Student: An aspartate near the target's N terminus meets a serine, a tyrosine and an arginine from one loop of this nanobody. The target is a GIY-YIG domain-containing protein from Nitrososphaerota.

The target sequence is: MELLDDKMRVWLESAKFVKPNPGVYVLYNRSKHPIYIGETSNLEETFTKYVDTDFEDNECMKKTQYYQRVFEDNPKELQLQLIEQFRNETNELPSCNSEIKVETR

The starting nanobody is: QVQLVESVGGLVQPGDSLRLSCAASGPFSHILSMAWFRQVPGKEREFVSHISYRGSTNYADSVEGRFTISRDSAKRTVYLQMNTLAPEDTAAYYCAAVLLKPSSPRRPSSWASWGQGTLVTVSS

Computed backbone of the complex, before any changes:
């Protein structure tokens, strides 16, 4: 189930090379199910941090195998609308959007 | 909230052409995938055509070669050019939209926003 009209990319191959544009991204597990819809003012900065810190030790997001992204100057508002669109279609949030603030030490 | 407004349909003769339009407004209306569905009373909504955010097009077998979907990005308007109309094309036509990509473009449940519908009648 792909949420963006963008090429599905392999995380390990290209995540560090994403352009430093504002945008929205979707992370996918091995089964290509969306697990997180995110936004950022700088995709390169955010993805480099995720690569360098292994998603800040977030066990949910560590399941990432694929991603998509689109550039968008108003990424927060687009993220919120995509989350609502996903929830209306599936009756759920992506698993990591509901669990993002729950971290183990 | 994306809002969709369809043009007025019409009553036409077999073999005639008709063009429908659907204007999208609201936030992010420039990154929509858009579609046309149709419904005959007593039947389920039927996929007609879709144009993706990036401009790729897809058609139901029953309309391919006769109908053309297109988009005017400057106006955020999608069009359905319907040529060689037959009585079997008589239906209420609905415009639909979703941000970026529908999960299953041929299924109505994959489309988040809908127009009010417009009646096209091809006389027999």
């Amino acid at each position: 189930m792909e949420l963006l009209d963008d090429k599905m990319r392999v995380w390990l191959e290209s995540a560090k090379f994403v352009k430093p544009n504002p945008g929205v991204y979707v992370l996918y597990n091995r089964s290509k199910h969306p697990i997180y819809i995110g936004e950022t003012s700088n995709l390169e900065e955010t993805f480099t941090k995720y690569v360098d810190t292994d998603f800040e030790d977030n066990e949910c997001m560590k399941k990432t195998q694929y991603y998509q992204r689109v550039f968008e100057d108003n990424p927060k508002e687009l993220q919120l609308q995509l989350i609502e669109q996903f929830r209306n279609e599936t009756n759920e949030l992506p698993s990591c959007n509901s669990e993002i603030k729950v971290e183990t030490r | 909230q994306v809002q969709l407004v369809e043009s007025v349909g019409g009553l036409v003769q077999p073999g005639d052409s008709l063009r429908l339009s659907c204007a999208a407004s609201g936030p992010f209306s420039h990154i929509l995938s858009m579609a046309w569905f149709r419904q005959v009373p007593g039947k389920e909504r039927e996929f007609v055509s879709h144009i993706s955010y990036r401009g790729s097009t897809n058609y139901a077998d029953s309309v391919e070669g006769r109908f053309t979907i297109s988009r005017d990005s400057a106006k955020r308007t999608v069009y359905l050019q319907m040529n060689t109309l037959a009585p079997e094309d008589t239906a209420a036509y609905y415009c639909a939209a979703v941000l970026l990509k529908p999960s299953s473009p041929r299924r109505p449940s994959s489309w988040a926003s809908w127009g009010q519908g417009t009646l096209v009648t091809v006389s027999s």

How do they fit together?

Tutor: Numbering sequentially along each chain, that aspartate is D5, and it faces the binder's CDR2. CDR1 lies against the target helix carrying L78 and Q81, while CDR3 spans that helix and the target's N-terminal loop. All structures and effects of substitutions here are computed predictions, not measurements.

Student: Consider L99T in the binder. Does it raise, lower, or preserve binding?

Tutor: It lowers predicted binding. In CDR3, L99 rests against target L78, Q81 and L82, and its backbone hydrogen-bonds to Q85. Threonine yields no reliable pose, perhaps because it is too short and polar for that leucine-rich surface.

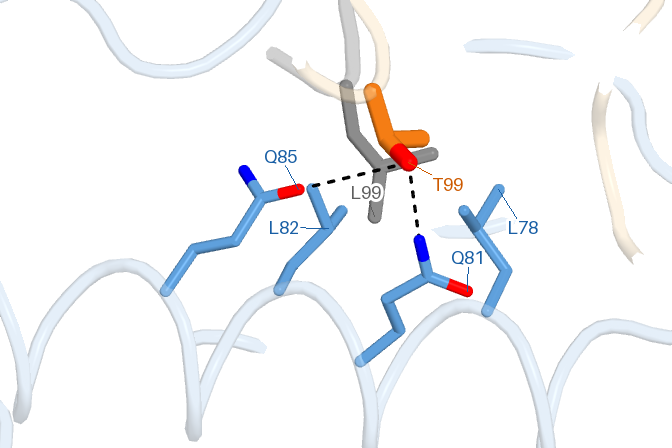
L99T is shown with the old side chain gray, the new one orange, and target L78, Q81, L82 and Q85 blue. Throughout, dashed lines are the polar contacts of just the one model drawn; the text goes by what most predictions agree on, which may be fewer bonds.

Student: Does the Y53F variant outperform its parent, the best design so far?

Tutor: No, they are predicted to perform alike. Either CDR2 ring lies against target D5, and phenylalanine adds a backbone hydrogen bond to it. The hydroxyl seems dispensable, but the parent keeps tyrosine.

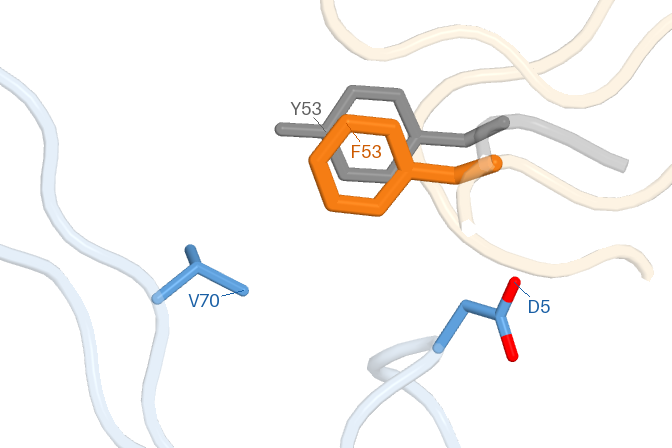
Y53F is shown with target D5 and V70.

Student: Hypothetically, would L100H make binding worse or better?

Tutor: Better, by prediction, so it is carried forward. This CDR3 leucine touches target L4, V70 and L82. Histidine gives up L82 but hydrogen-bonds to the backbone of D5. It may suit a spot where greasy side chains adjoin polar backbone.

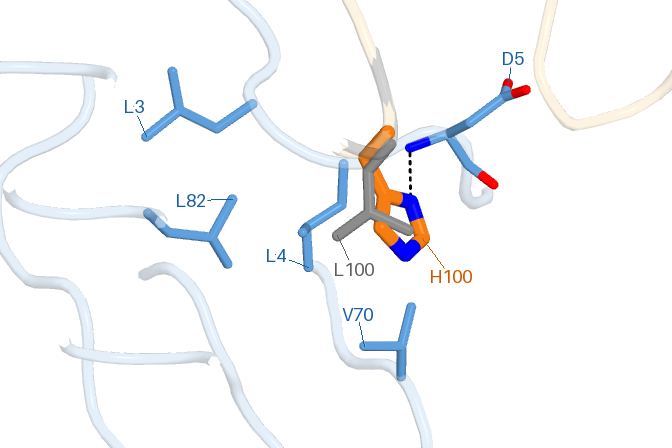
L100H is shown among target L4, D5, V70 and L82.

Student: State whether A112V is favourable or unfavourable for binding.

Tutor: Neither; it looks neutral in the model. Both residues merely graze target Q85 from CDR3, so the extra bulk probably has little to grip. Alanine stays.

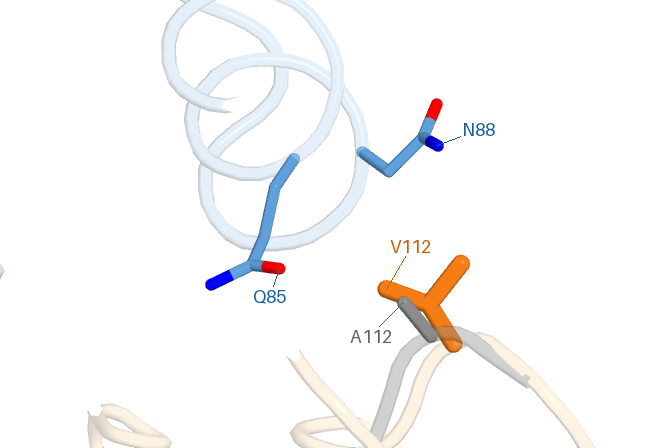
A112V appears near target Q85 and N88.

Student: What happens to binding if we go with F28V?

Tutor: Predicted binding gets weaker. The CDR1 phenylalanine spreads across target E72, E77, L78 and Q81, whereas valine reaches only Q81. A new hydrogen bond from binder H30 to target E72 apparently cannot replace the ring's coverage.

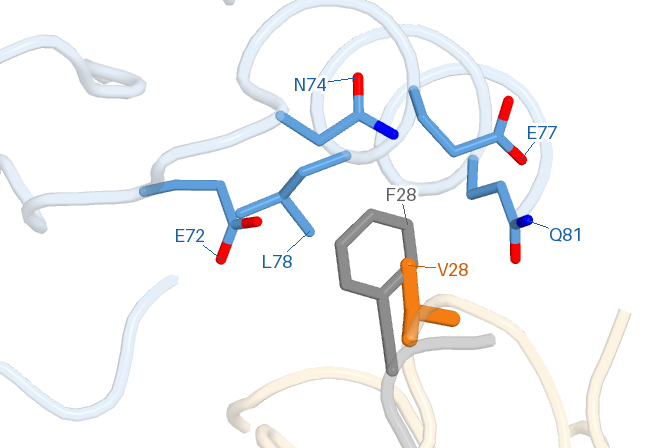
F28V is drawn with target E72, E77, L78 and Q81.

Student: Consider L99S. Does it raise, lower, or preserve binding?

Tutor: It lowers predicted binding sharply. The parent's leucine contacts target Q81 and L82, with its backbone bonded to Q85. Serine gives no dependable pose, plausibly because it offers almost no nonpolar surface to bury.

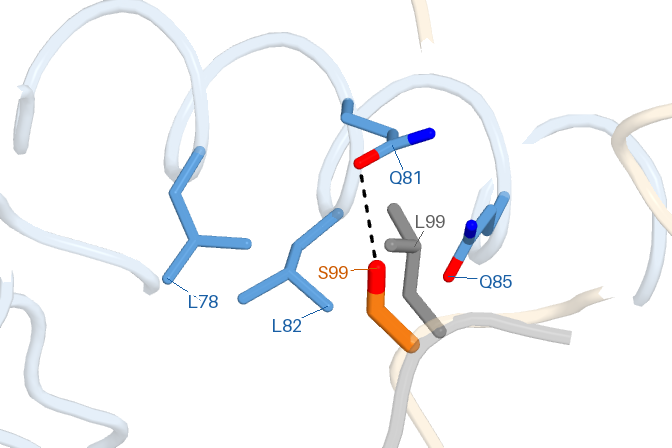
L99S is shown beside target L78, Q81, L82 and Q85.

Student: Does the H100Y variant outperform the parent?

Tutor: No, their modelled binding is similar, and histidine stays. Tyrosine lies against target L4 and D5, losing the V70 contact and the bond to D5's backbone. Elsewhere, binder Y53 and R54 lose bonds from their backbones to D5, and binder I31 leaves L78. A side-chain bond from Y53 to D5 and packing of binder A112 against Q85 may compensate.

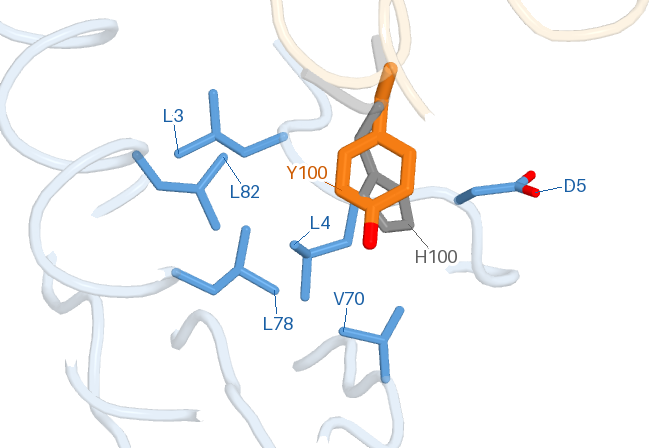
H100Y appears among target L4, D5, V70 and L78.

Student: Would H100R make binding worse or better?

Tutor: Far worse, in the prediction. Histidine's fit against target L4, V70 and the D5 backbone gives way to no trustworthy pose. Since leucine and tyrosine are both accommodated, arginine's length and charge may be the trouble in this partly nonpolar spot.

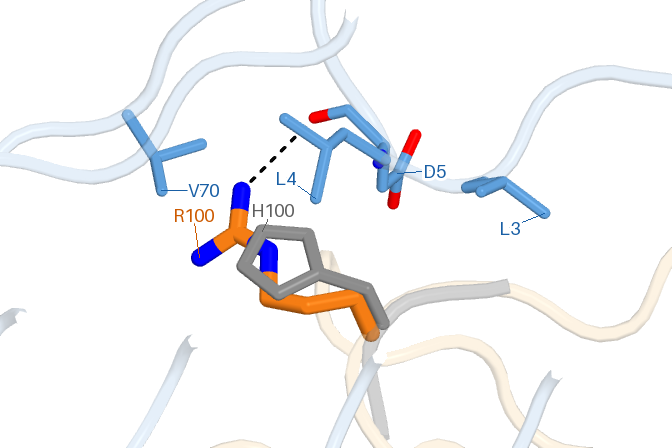
H100R is drawn with target L3, L4, D5 and V70.

Student: Is F28H favourable or unfavourable?

Tutor: Strongly unfavourable for predicted binding. Histidine still touches target E77 and L78 but loses E72 and Q81. A smaller, more polar ring seems a poor match for the leucine and the carbon stretches of its neighbours.

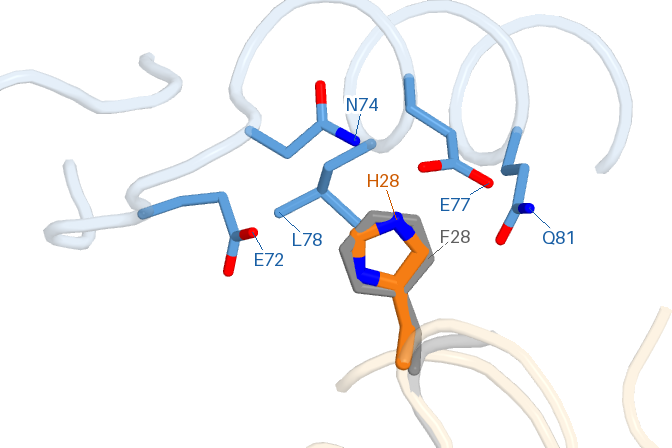
F28H is shown against target E72, E77, L78 and Q81.

Student: What happens if we go with V98G?

Tutor: Binding is expected to get much weaker. This CDR3 valine leans on target Q85, and the glycine variant cannot be placed with confidence. Removing the side chain may also loosen the loop that presents binder L99 and H100.

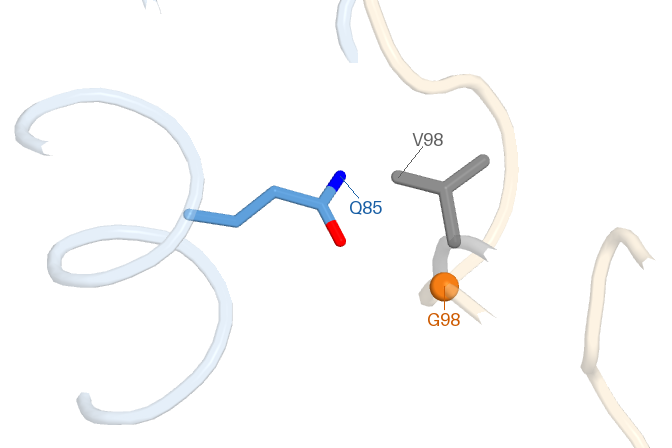
V98G appears beside target Q85.

Student: Consider S103G. Does it raise, lower, or preserve binding?

Tutor: It raises predicted binding and joins H100 in the parent. The CDR3 serine touches target M1 and hydrogen-bonds to E89. Glycine drops M1 and bonds to E89 through its backbone, an approach its conformational freedom may make easier.

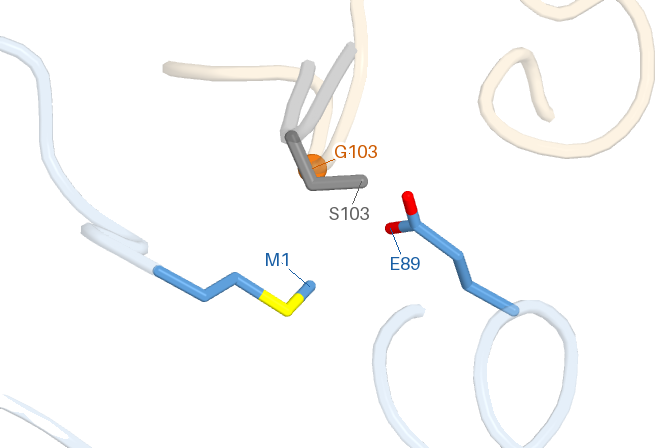
S103G is shown with target M1 and E89.

Student: Does the F28G variant outperform this parent?

Tutor: No, it is predicted to underperform badly. The ring's packing across target E72, E77, L78 and Q81 dwindles to a brush with Q81. Binder P27 gains a backbone hydrogen bond to Q81, apparently small compensation.

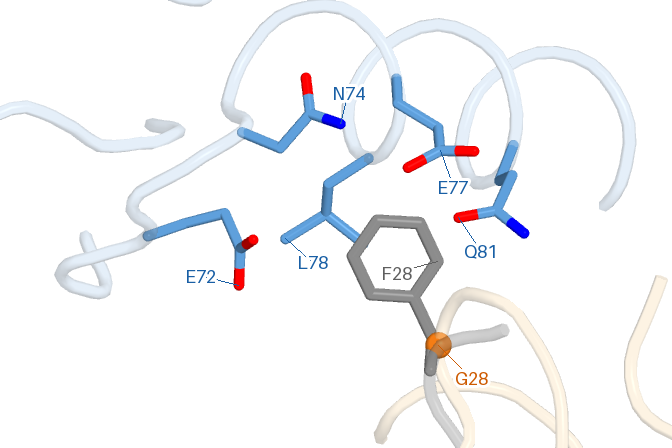
F28G is drawn beside target E72, E77, L78 and Q81.

Student: Hypothetically, would S52H make binding worse or better?

Tutor: Much worse, as modelled. This small CDR2 serine hydrogen-bonds to target D5, while histidine leaves no convincing pose. Its ring may crowd the space where the loop gathers around the aspartate.

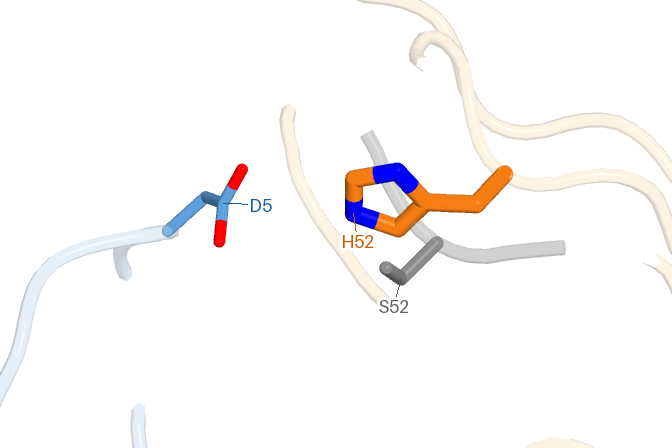
S52H appears next to target D5.

Student: State whether I31L is favourable or unfavourable.

Tutor: Favourable for predicted binding, so the parent now carries L31, H100 and G103. Both isomers rest on target L78 from CDR1, so the contacts alone do not explain the gain. Leucine's different branching might fit more comfortably.

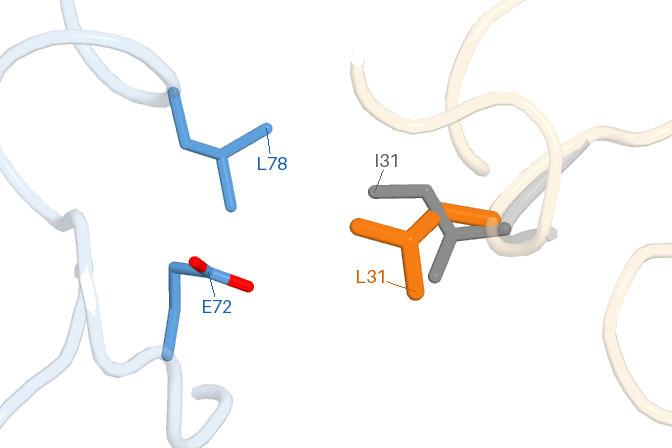
I31L is shown with target E72 and L78.

Student: What happens to binding with L99V?

Tutor: It weakens in the prediction. Valine retains target Q81 and the backbone bond to Q85 but loses L78 and L82. Binder F28 also loses E72, although binder K101 gains contact with D5 and S104 a backbone bond to E89. Since valine is nonpolar too, leucine's reach seems to matter.

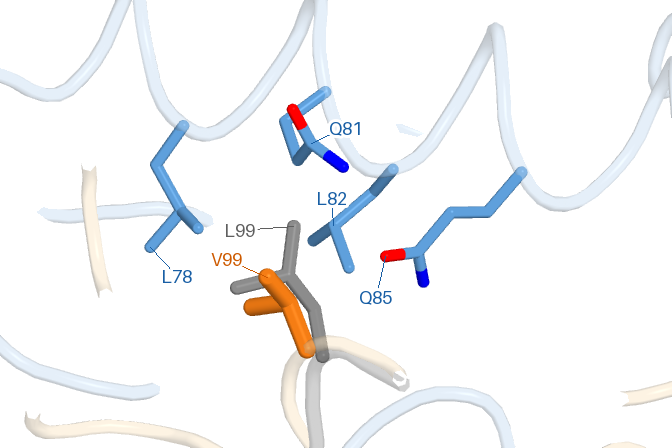
L99V is drawn against target L78, Q81, L82 and Q85.

Student: Consider K101L. Does it raise, lower, or preserve binding?

Tutor: It preserves predicted binding, and lysine stays. This CDR3 lysine lies along target E2 and L4 and forms a salt bridge with E2. Leucine touches E2, L3, L4 and D5, so broader packing may offset the lost charge pair.

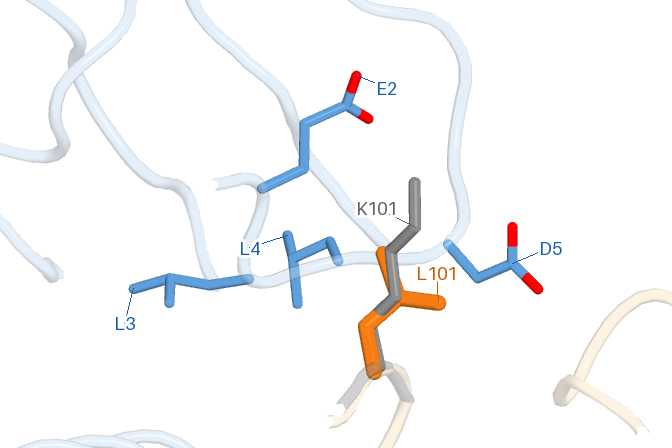
K101L appears alongside target E2, L3, L4 and D5.

Student: Does F28G outperform the parent now that L31 is present?

Tutor: No, its computed binding again falls far short. Contact with target E72, E77 and L78 disappears, and glycine only skims Q81. Binder P27 again bonds to Q81 through its backbone, while binder L99 loses L82. L31 does not appear to make the ring expendable.

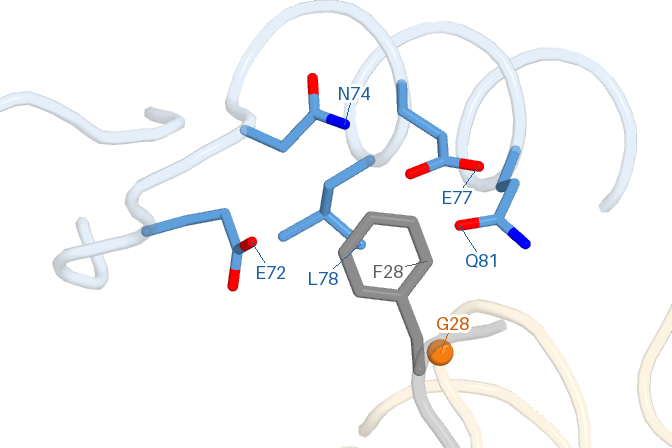
F28G is shown with target E72, E77, L78 and Q81.

Student: Would L31F make binding worse or better?

Tutor: Neither, according to the prediction. Phenylalanine keeps leucine's contact with target L78 and also reaches V70. There seems to be room for a ring, but touching more of the target brings no clear benefit, so leucine remains.

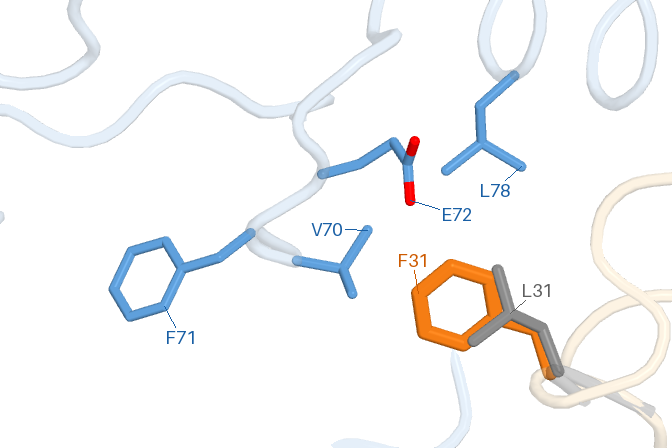
L31F is drawn among target V70, F71, E72 and L78.

Student: State whether F28P is favourable or unfavourable.

Tutor: Very unfavourable for modelled binding. Proline keeps target Q81 but loses E72, E77 and L78, and binder L99 slips away from L82. Its compact ring probably cannot span the patch, and it may also constrain CDR1's backbone.

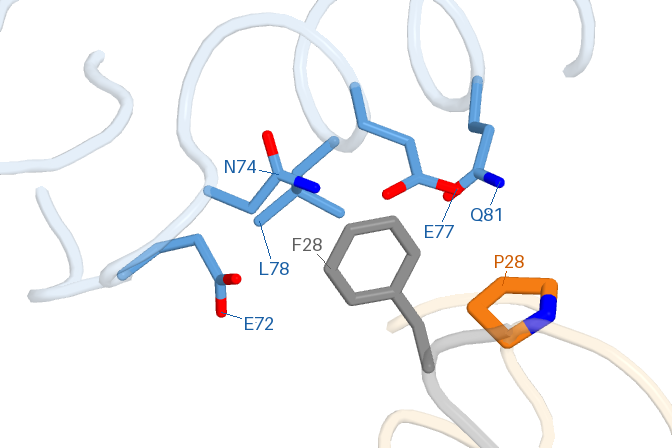
F28P appears with target E72, E77, L78 and Q81.

Student: Which design comes out best overall?

Tutor: The one combining I31L, L100H and S103G. It is predicted to bind far better than the starting nanobody, with moderate confidence in the modelled interface.

Its sequence is: QVQLVESVGGLVQPGDSLRLSCAASGPFSHLLSMAWFRQVPGKEREFVSHISYRGSTNYADSVEGRFTISRDSAKRTVYLQMNTLAPEDTAAYYCAAVLHKPGSPRRPSSWASWGQGTLVTVSS

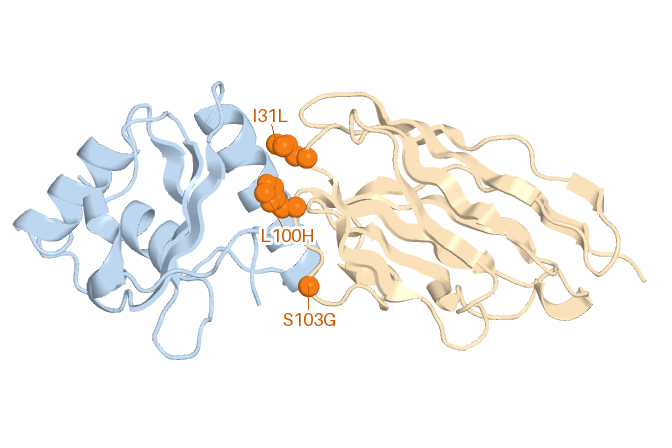
The whole complex shows the target in pale blue and the binder in pale orange, with I31L, L100H and S103G as orange spheres.

Student: What does this target want from a binder?

Tutor: The predictions favour large nonpolar side chains against the target helix around L78, Q81 and L82. Binder F28 and L99 beat every replacement tried, leucine or phenylalanine suits position 31, and V98 supplies packing against target Q85.

Around target D5, they favour well-placed polar groups: a small serine at binder position 52, and histidine at 100, where tyrosine does about as well. Binder R54 bonds to D5 and pairs with target D6, though no variant tests it. Near target E89, glycine is preferred to serine at binder position 103, while positions 53, 101 and 112 tolerate the substitutions tried.

On the binder, the predictions argue against smaller or more polar residues at 28 and 99, glycine at 98, a bulky histidine at 52, and arginine at 100, however acidic the nearby target surface looks.